User: The target is an SH3b domain-containing protein from Rhodobacterales.

Target sequence: MRLLSTLFICATAALFVPQTAQAYAPDVFVVCGLDPDGDNFLAMRAGPGSDYRMLERLGPGTVVMDWERRGSWFRVSVGDVNGREGWVYSAYLCMIEDH

Starting minibinder sequence: MLEELIELVENNALDEKIQEKVLKYFESELEKIEKLGGFNSEVQKAKNDFYVKLNIFSAAVQFGFSEEKLKKKFKEMVEAFEKLLEELEKQAAQ

Computed backbone of the complex, before any changes:
Amino acid sequence: MRLLSTLFICATAALFVPQTAQAYAPDVFVVCGLDPDGDNFLAMRAGPGSDYRMLERLGPGTVVMDWERRGSWFRVSVGDVNGREGWVYSAYLCMIEDH
Amino acid sequence: MLEELIELVENNALDEKIQEKVLKYFESELEKIEKLGGFNSEVQKAKNDFYVKLNIFSAAVQFGFSEEKLKKKFKEMVEAFEKLLEELEKQAAQ
């Protein structure tokens, strides 16, 4: 009989879960200003500096959200809040909109 | 087709139906252009700028920007697309 009560508890617990999709929107950027005749990518690295291992190459127009800044290096997520994370040099980021 | 789309966006509320039509149009046009290949430096620069502006518009739609901001991003994307077409025509005339 407690299985029906468990369903109530699950529904009640869902009502208590914060709705995370709405309260805070990080700054949204796009990768811009790359030289198409050069590397034509922005390195995403394991840490805030050019000495850190490159995790991924981000092409022009890649959308990122920033979460932390250390000097000119931004910790970003790629595509959305749950995207792949890494550190990028902010000179090649263009802000889409202020929040 | 482009002028018709511009008129549609300028004269109407930019609802989800029109937003989808805009994205489909420019994504399809970009795909056609990418298939051409053999881009000189000026075409490649214009193509990168257009791709950035297209992704800015797409992100503005995804994140629910105001209609005023969406129309501004649309205009910037159209300008970048027209520049790309201009550079393609210059290259083809060589």

Advisor: All structures and binding effects discussed here are inferred by computation, not observed in experiments.

User: Suppose K73R is present in the binder. Does it become a poorer binder of the target?

Advisor: No, it is predicted to be about as good as before. In helix 4, K73 only grazes target I96, whereas arginine hydrogen-bonds to the backbone of target E97. Binder F65 and K69 also pick up contacts at the end of the target chain. These additions bring no clear benefit, so the starting design remains the baseline.

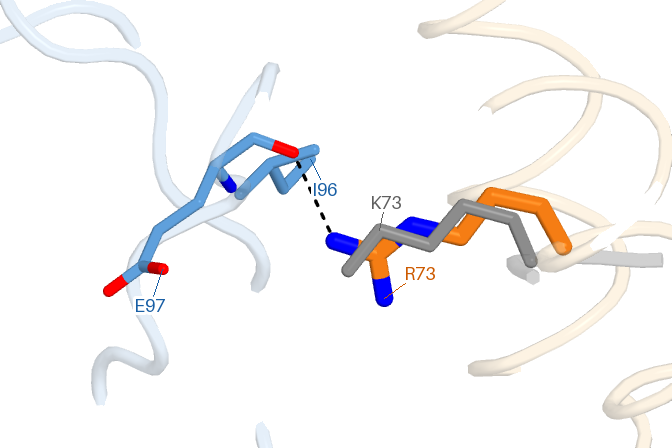
K73R beside target I96 and E97, with the old side chain gray, the new one orange and target residues blue. Here and below, any dashes link polar atoms that lie close in one sampled model; the discussion ignores those that don't recur across predictions.

User: Say we engineer Q44F into the binder. Gain, loss, or no real change in binding?

Advisor: A predicted loss. Q44, in helix 3, rests against target P36. With phenylalanine, the complex has no reliable modelled arrangement, so there are no new contacts to interpret. A rigid ring may fit this spot less well than flexible, polar glutamine. Q44 stays.

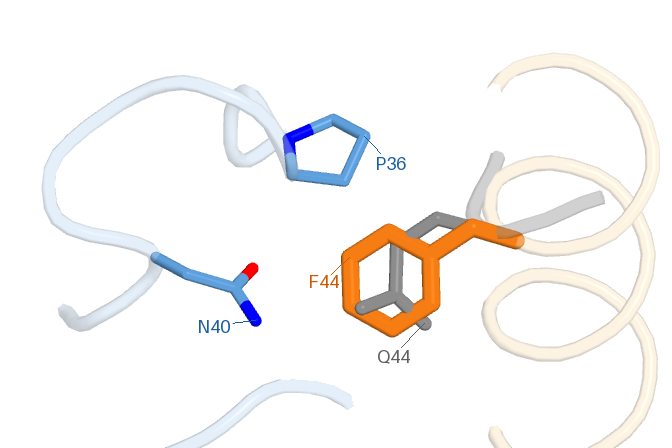
Q44F with target P36 and N40.

User: Would you expect F65T to loosen the binder's hold on the target?

Advisor: Yes, the modelled hold loosens. F65 sits in the loop between helices 3 and 4 and lies against target I96 and E97. The threonine variant cannot be placed on the target with confidence. Its small, polar side chain probably cannot cover the surface that the ring does, and F65 is retained.

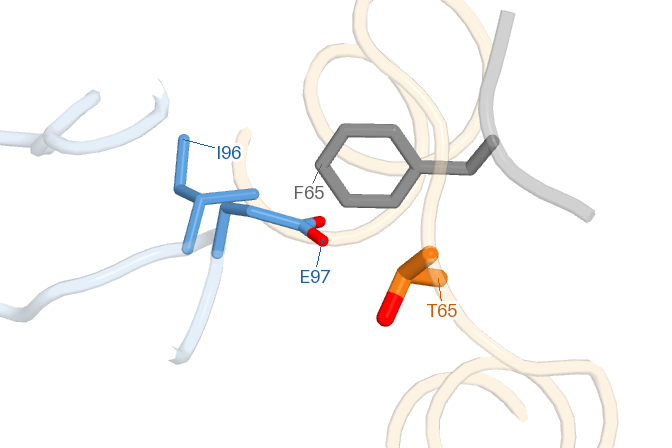
F65T with target I96 and E97.

User: Is the S41P variant a stronger binder?

Advisor: No, it is predicted to be weaker. S41, in helix 3, hydrogen-bonds to target D37, while the proline variant has no dependable pose. Proline has neither a hydroxyl nor a backbone NH to donate a hydrogen bond, which may explain the loss. The baseline keeps serine.

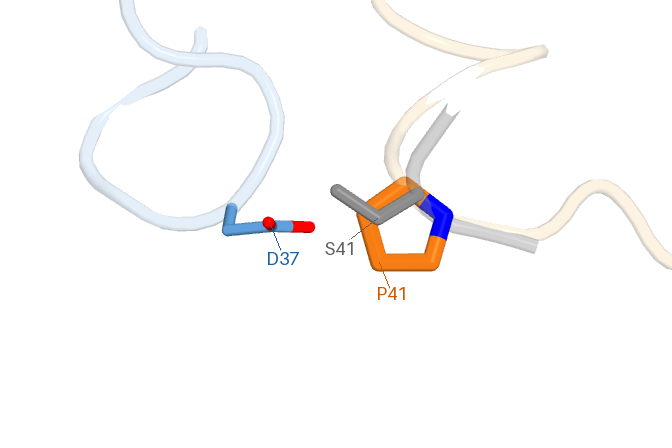
S41P with target D37.

User: Following K45H, how does the binder compare with the baseline?

Advisor: It is predicted to bind far better. K45, in helix 3, hardly reaches target P36, but histidine packs against it. Binder N48 also comes to rest on P36, while binder N55 loses its hydrogen bond to the backbone of target G61. A flat ring is a good partner for proline, a plausible source of the gain. K45H enters the baseline.

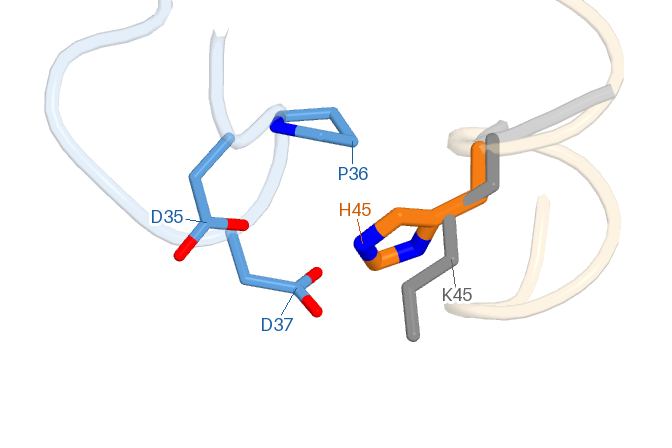
K45H with target D35, P36 and D37.

User: Is binding worse or better with S41D?

Advisor: Much worse, in the prediction, and no trustworthy pose emerges. The serine hydroxyl can donate a hydrogen bond to target D37, whereas aspartate would put one negative charge beside another. As with proline, the donor is gone, and repulsion probably adds to the cost. S41 stays.

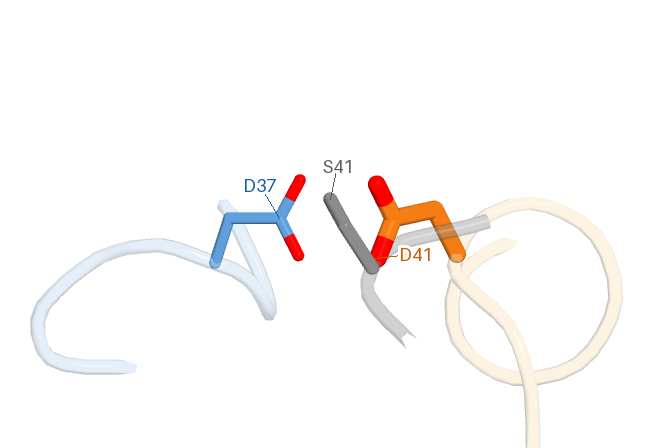
S41D with target D37.

User: Suppose the binder carries I56L. Does it become a poorer binder?

Advisor: Yes, a much poorer one by prediction. Isoleucine and leucine at this helix 3 position both pack against target V30 and I96. The variant even adds packing from binder A59 to target I96, and a hydrogen bond from binder K73 to that residue's backbone. The contacts do not explain the drop, though isoleucine's branching close to the backbone may give a better fit. I56 is kept.

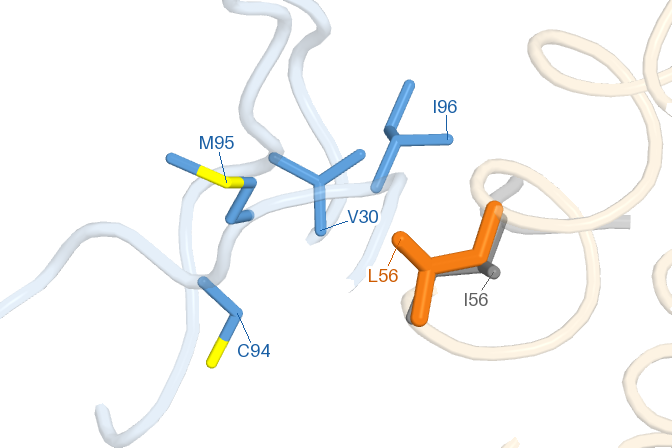
I56L with target V30, C94, M95 and I96.

User: Say we introduce F63M. Gain, loss, or no real change?

Advisor: A computed gain. At the end of helix 3, F63 contacts target V28 and M65, and methionine keeps only V28. Binder N55 recovers its hydrogen bond to target G61, and binder K69 packs against target D98 and bonds to its backbone. Meanwhile, binder N48 slips off target P36, and binder Y51 off target P60. A flexible side chain may let the helix settle more comfortably than a ring does. The baseline now carries K45H and F63M.

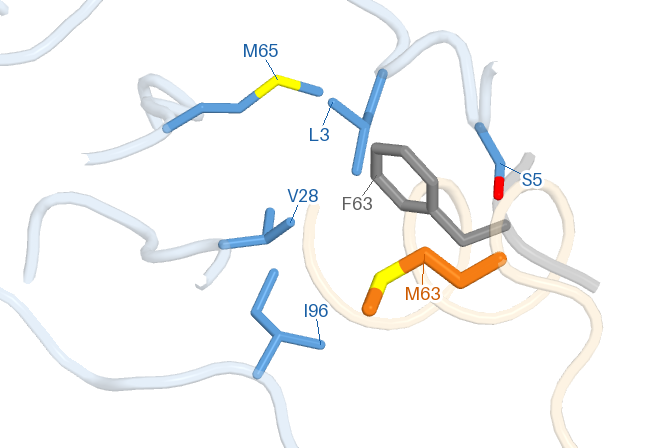
F63M with target L3, S5, V28, M65 and I96.

User: Would you expect G64N to loosen the hold?

Advisor: No, the predicted hold is essentially unchanged. Neither glycine nor asparagine at this loop position makes a lasting contact with the target. Binder Y51 regains its packing against target P60 without evident benefit, and G64 stays.

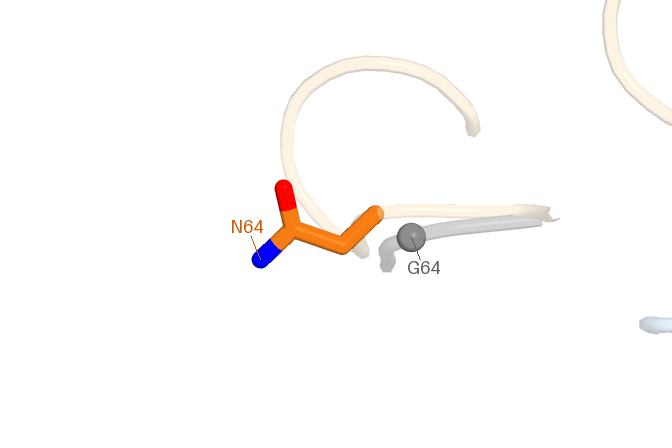
G64N, with no target residue near enough to be drawn.

User: Is the I56N variant a stronger binder?

Advisor: No, it is expected to be far weaker. Asparagine still touches target I96 but loses target V30, and it brings a polar amide to a hydrophobic patch. Together with the leucine result, this suggests that the position needs both isoleucine's nonpolar character and its shape. The baseline is unchanged.

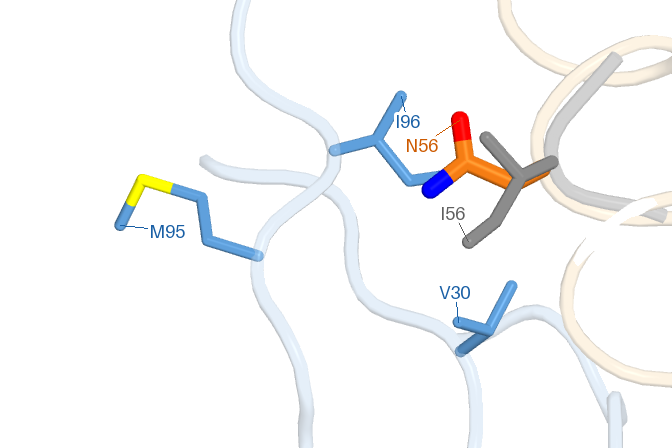
I56N with target V30, M95 and I96.

User: Following Y51I, how does the binder compare with the baseline?

Advisor: It binds better in the model. Both the old tyrosine and the new isoleucine, in helix 3, only skim target P60 and G61, so the contacts offer no explanation. A smaller side chain may sit more easily at this edge of the interface. Y51I joins K45H and F63M in the baseline.

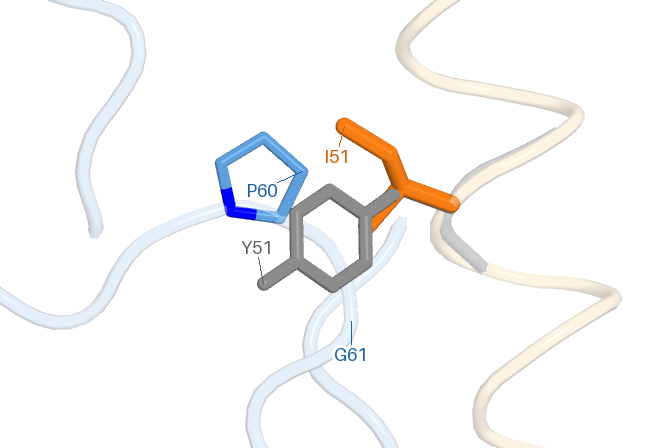
Y51I with target P60 and G61.

User: Is binding worse or better with A59V, Q62V and K69A together?

Advisor: Better, as computed. In helix 3, A59 scarcely meets target V63 and I96, whereas valine packs against both. Position 62 has no stable target contact before or after. In helix 4, K69A gives up a salt bridge to target D98 and a hydrogen bond to its backbone, but keeps the packing against target D98 and H99.

Binder S66 now hydrogen-bonds to D98 through both backbone and side chain, and binder K73 bonds to the backbone of target E97, while binder V52 loses target V30. Valine may fill a hydrophobic gap and alanine may make room for the target's tail, but no single change can be credited. All three enter the baseline.

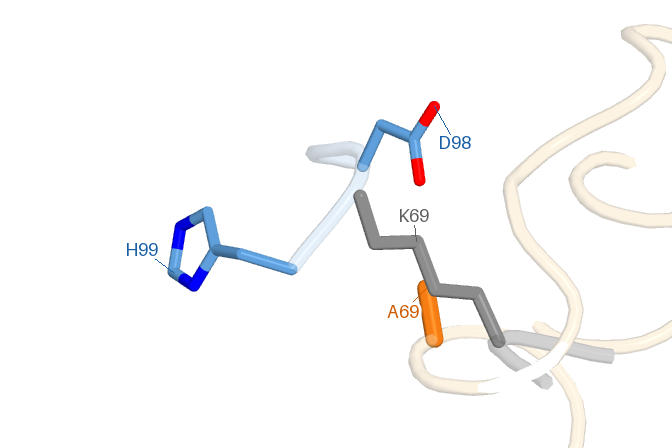
K69A with target D98 and H99.

User: Suppose N55S is present. Does that make a poorer binder?

Advisor: No, it is predicted to be about as good. Like asparagine, serine at this helix 3 position touches target G61 and hydrogen-bonds to its backbone. Binder V52 also regains target V30. Either small polar side chain seems able to do the job, and N55 remains.

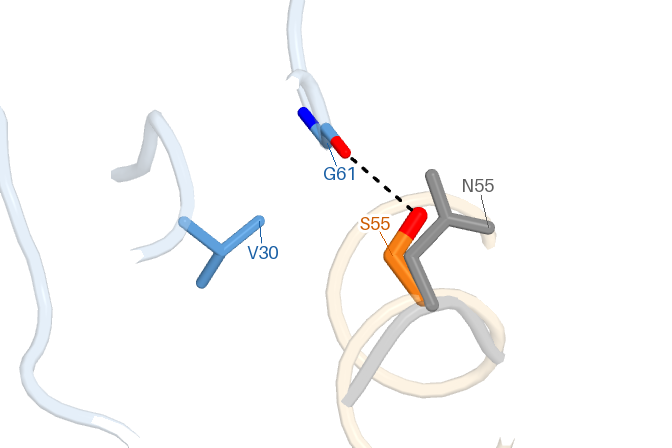
N55S with target V30 and G61.

User: Say we put in A69N. Gain, loss, or no real change?

Advisor: No real change is predicted. Asparagine preserves alanine's packing against target D98 and H99 and adds a hydrogen bond to D98. However, binder K73 loses its bonds to the backbone of target E97 and H99, so the effects may cancel. The baseline keeps A69.

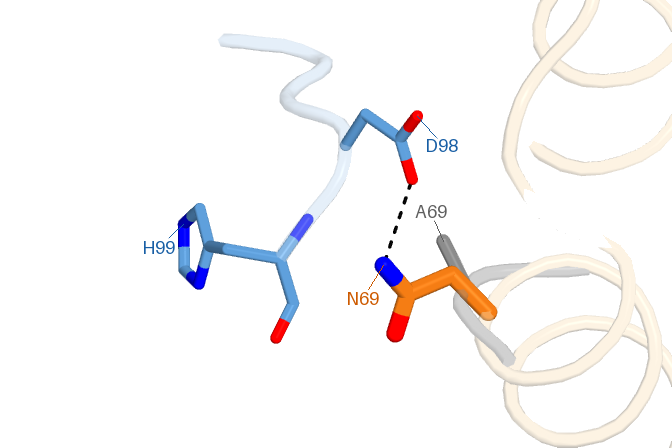
A69N with target D98 and H99.

User: Would you expect M63Q to loosen the hold?

Advisor: No, the modelled hold stays about the same. Methionine packs against target V28, while glutamine only brushes target V28 and M65. Close packing here therefore seems dispensable. Both side chains are flexible, which fits the idea that the earlier gain comes from removing the phenylalanine ring. M63 stays.

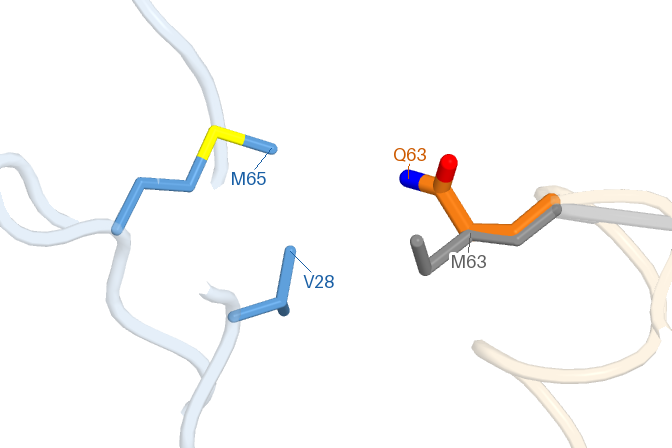
M63Q with target V28 and M65.

User: Is the H45F variant a stronger binder?

Advisor: No, it is predicted to bind about as well. Phenylalanine lies against target P36 just as histidine does. This suggests that the flat ring matters more than histidine's nitrogen atoms. H45 remains in the baseline.

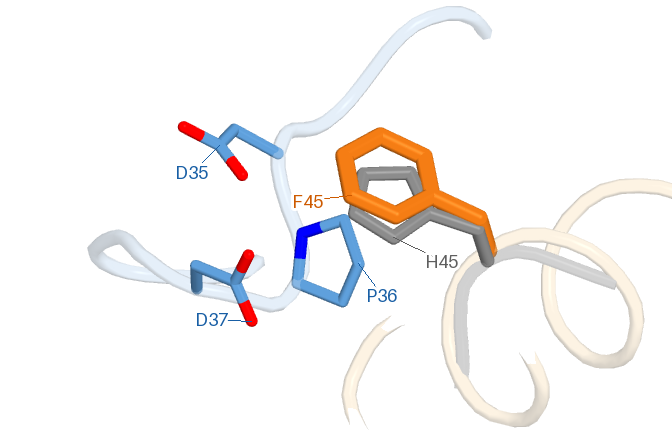
H45F with target D35, P36 and D37.

User: Following V52L, S66E and K72R together, how does the binder compare with the baseline?

Advisor: It is predicted to bind far worse. In helix 3, V52 packs against target C32, and leucine reaches target V30 as well. In helix 4, arginine at 72 packs against target H99, which lysine hardly touches. In the loop, however, S66E loses the hydrogen bonds to target D98 and leaves only a glancing contact. Binder A69 also loses its packing against H99, and binder K73 its bond to that residue's backbone.

Replacing a hydrogen-bond donor with a negative charge near D98 is a plausible cause, but the three changes are not tested separately. None is carried forward.

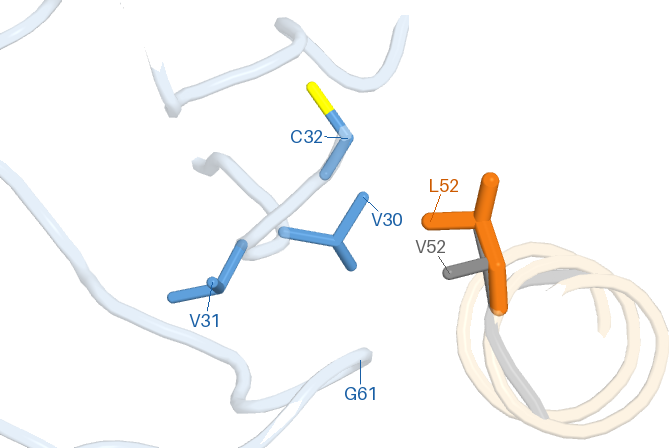
V52L, with the old binder laid onto the new pose, beside target V30, V31, C32 and G61.

User: Is binding worse or better with S58A?

Advisor: Neither, according to the prediction. This helix 3 position has no persistent target contact as serine or alanine, so the hydroxyl appears to contribute little. S58 is kept.

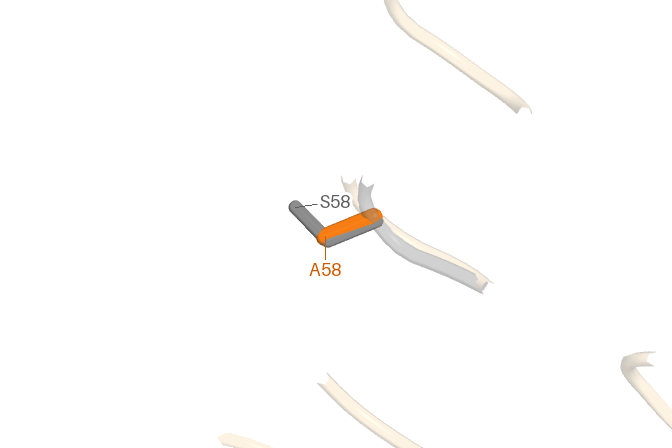
S58A, with no target residue near enough to be drawn.

User: Suppose the binder has N48Y. Does it become a poorer binder?

Advisor: No, it is expected to be about as good as before. N48, in helix 3, hydrogen-bonds to target N40 and rests against target P60. Tyrosine spreads across target L34, P36, N40 and P60 and bonds to the backbone of N40, while binder H45 gains a hydrogen bond to target D35. The broader contact brings no clear advantage, so N48 stays.

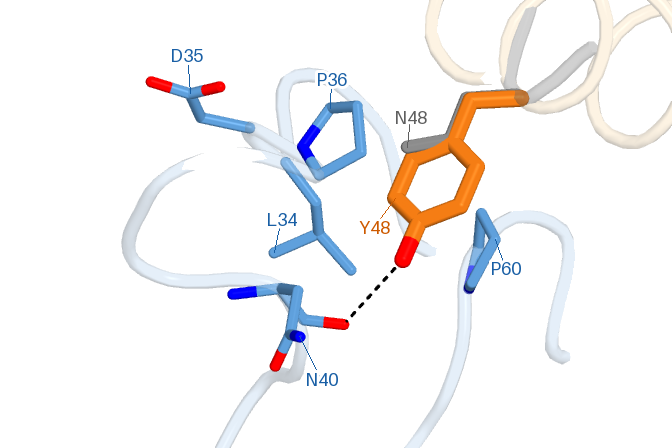
N48Y with target L34, D35, P36, N40 and P60.

User: Which design is best overall?

Advisor: The baseline carrying K45H, Y51I, A59V, Q62V, F63M and K69A. It is predicted to bind far better than the starting design, and its interface is modelled with confidence.

Final sequence: MLEELIELVENNALDEKIQEKVLKYFESELEKIEKLGGFNSEVQHAKNDFIVKLNIFSVAVVMGFSEEALKKKFKEMVEAFEKLLEELEKQAAQ

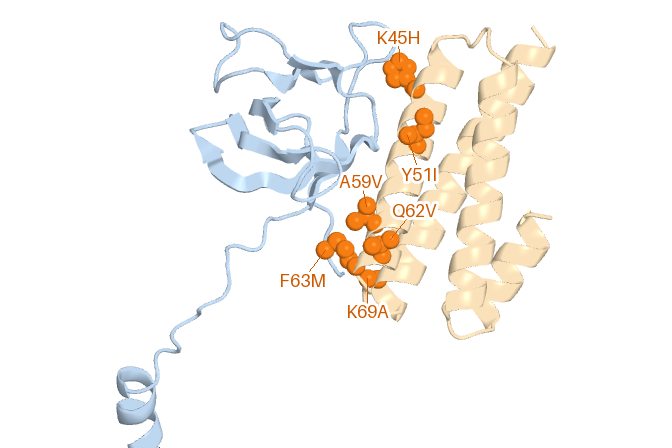
The whole final complex, with the target pale blue, the binder pale orange and side chains that differ from the start as orange spheres.

User: What does this target want from a binder?

Advisor: The predictions favor a helix that meets the target loop around P36 and D37 at one end. There, the binder does best with serine at 41 to donate a hydrogen bond to target D37, and with glutamine at 44 and a ring at 45, histidine or phenylalanine, against target P36. Asparagine or tyrosine at 48 can engage target N40 and P60, and asparagine or serine at 55 can bond to the backbone of target G61.

In the middle, they favor branched hydrophobic side chains. Binder I56, against target V30 and I96, is especially sensitive. Binder V52 meets target C32, and binder V59 meets target V63 and I96, though neither is tested alone. Isoleucine is preferred to tyrosine at binder position 51, and a flexible side chain to phenylalanine at 63.

Along the target's tail, the favored design has F65 against target I96, E97 and D98, S66 bonding to D98, a small residue at 69 and K73 reaching the target backbone.

The predictions argue against proline or aspartate at binder position 41, phenylalanine at 44, leucine or asparagine at 56, threonine at 65, and the combination of V52L, S66E and K72R. Extra contacts alone are a poor guide, since several variants add them with no predicted gain in binding.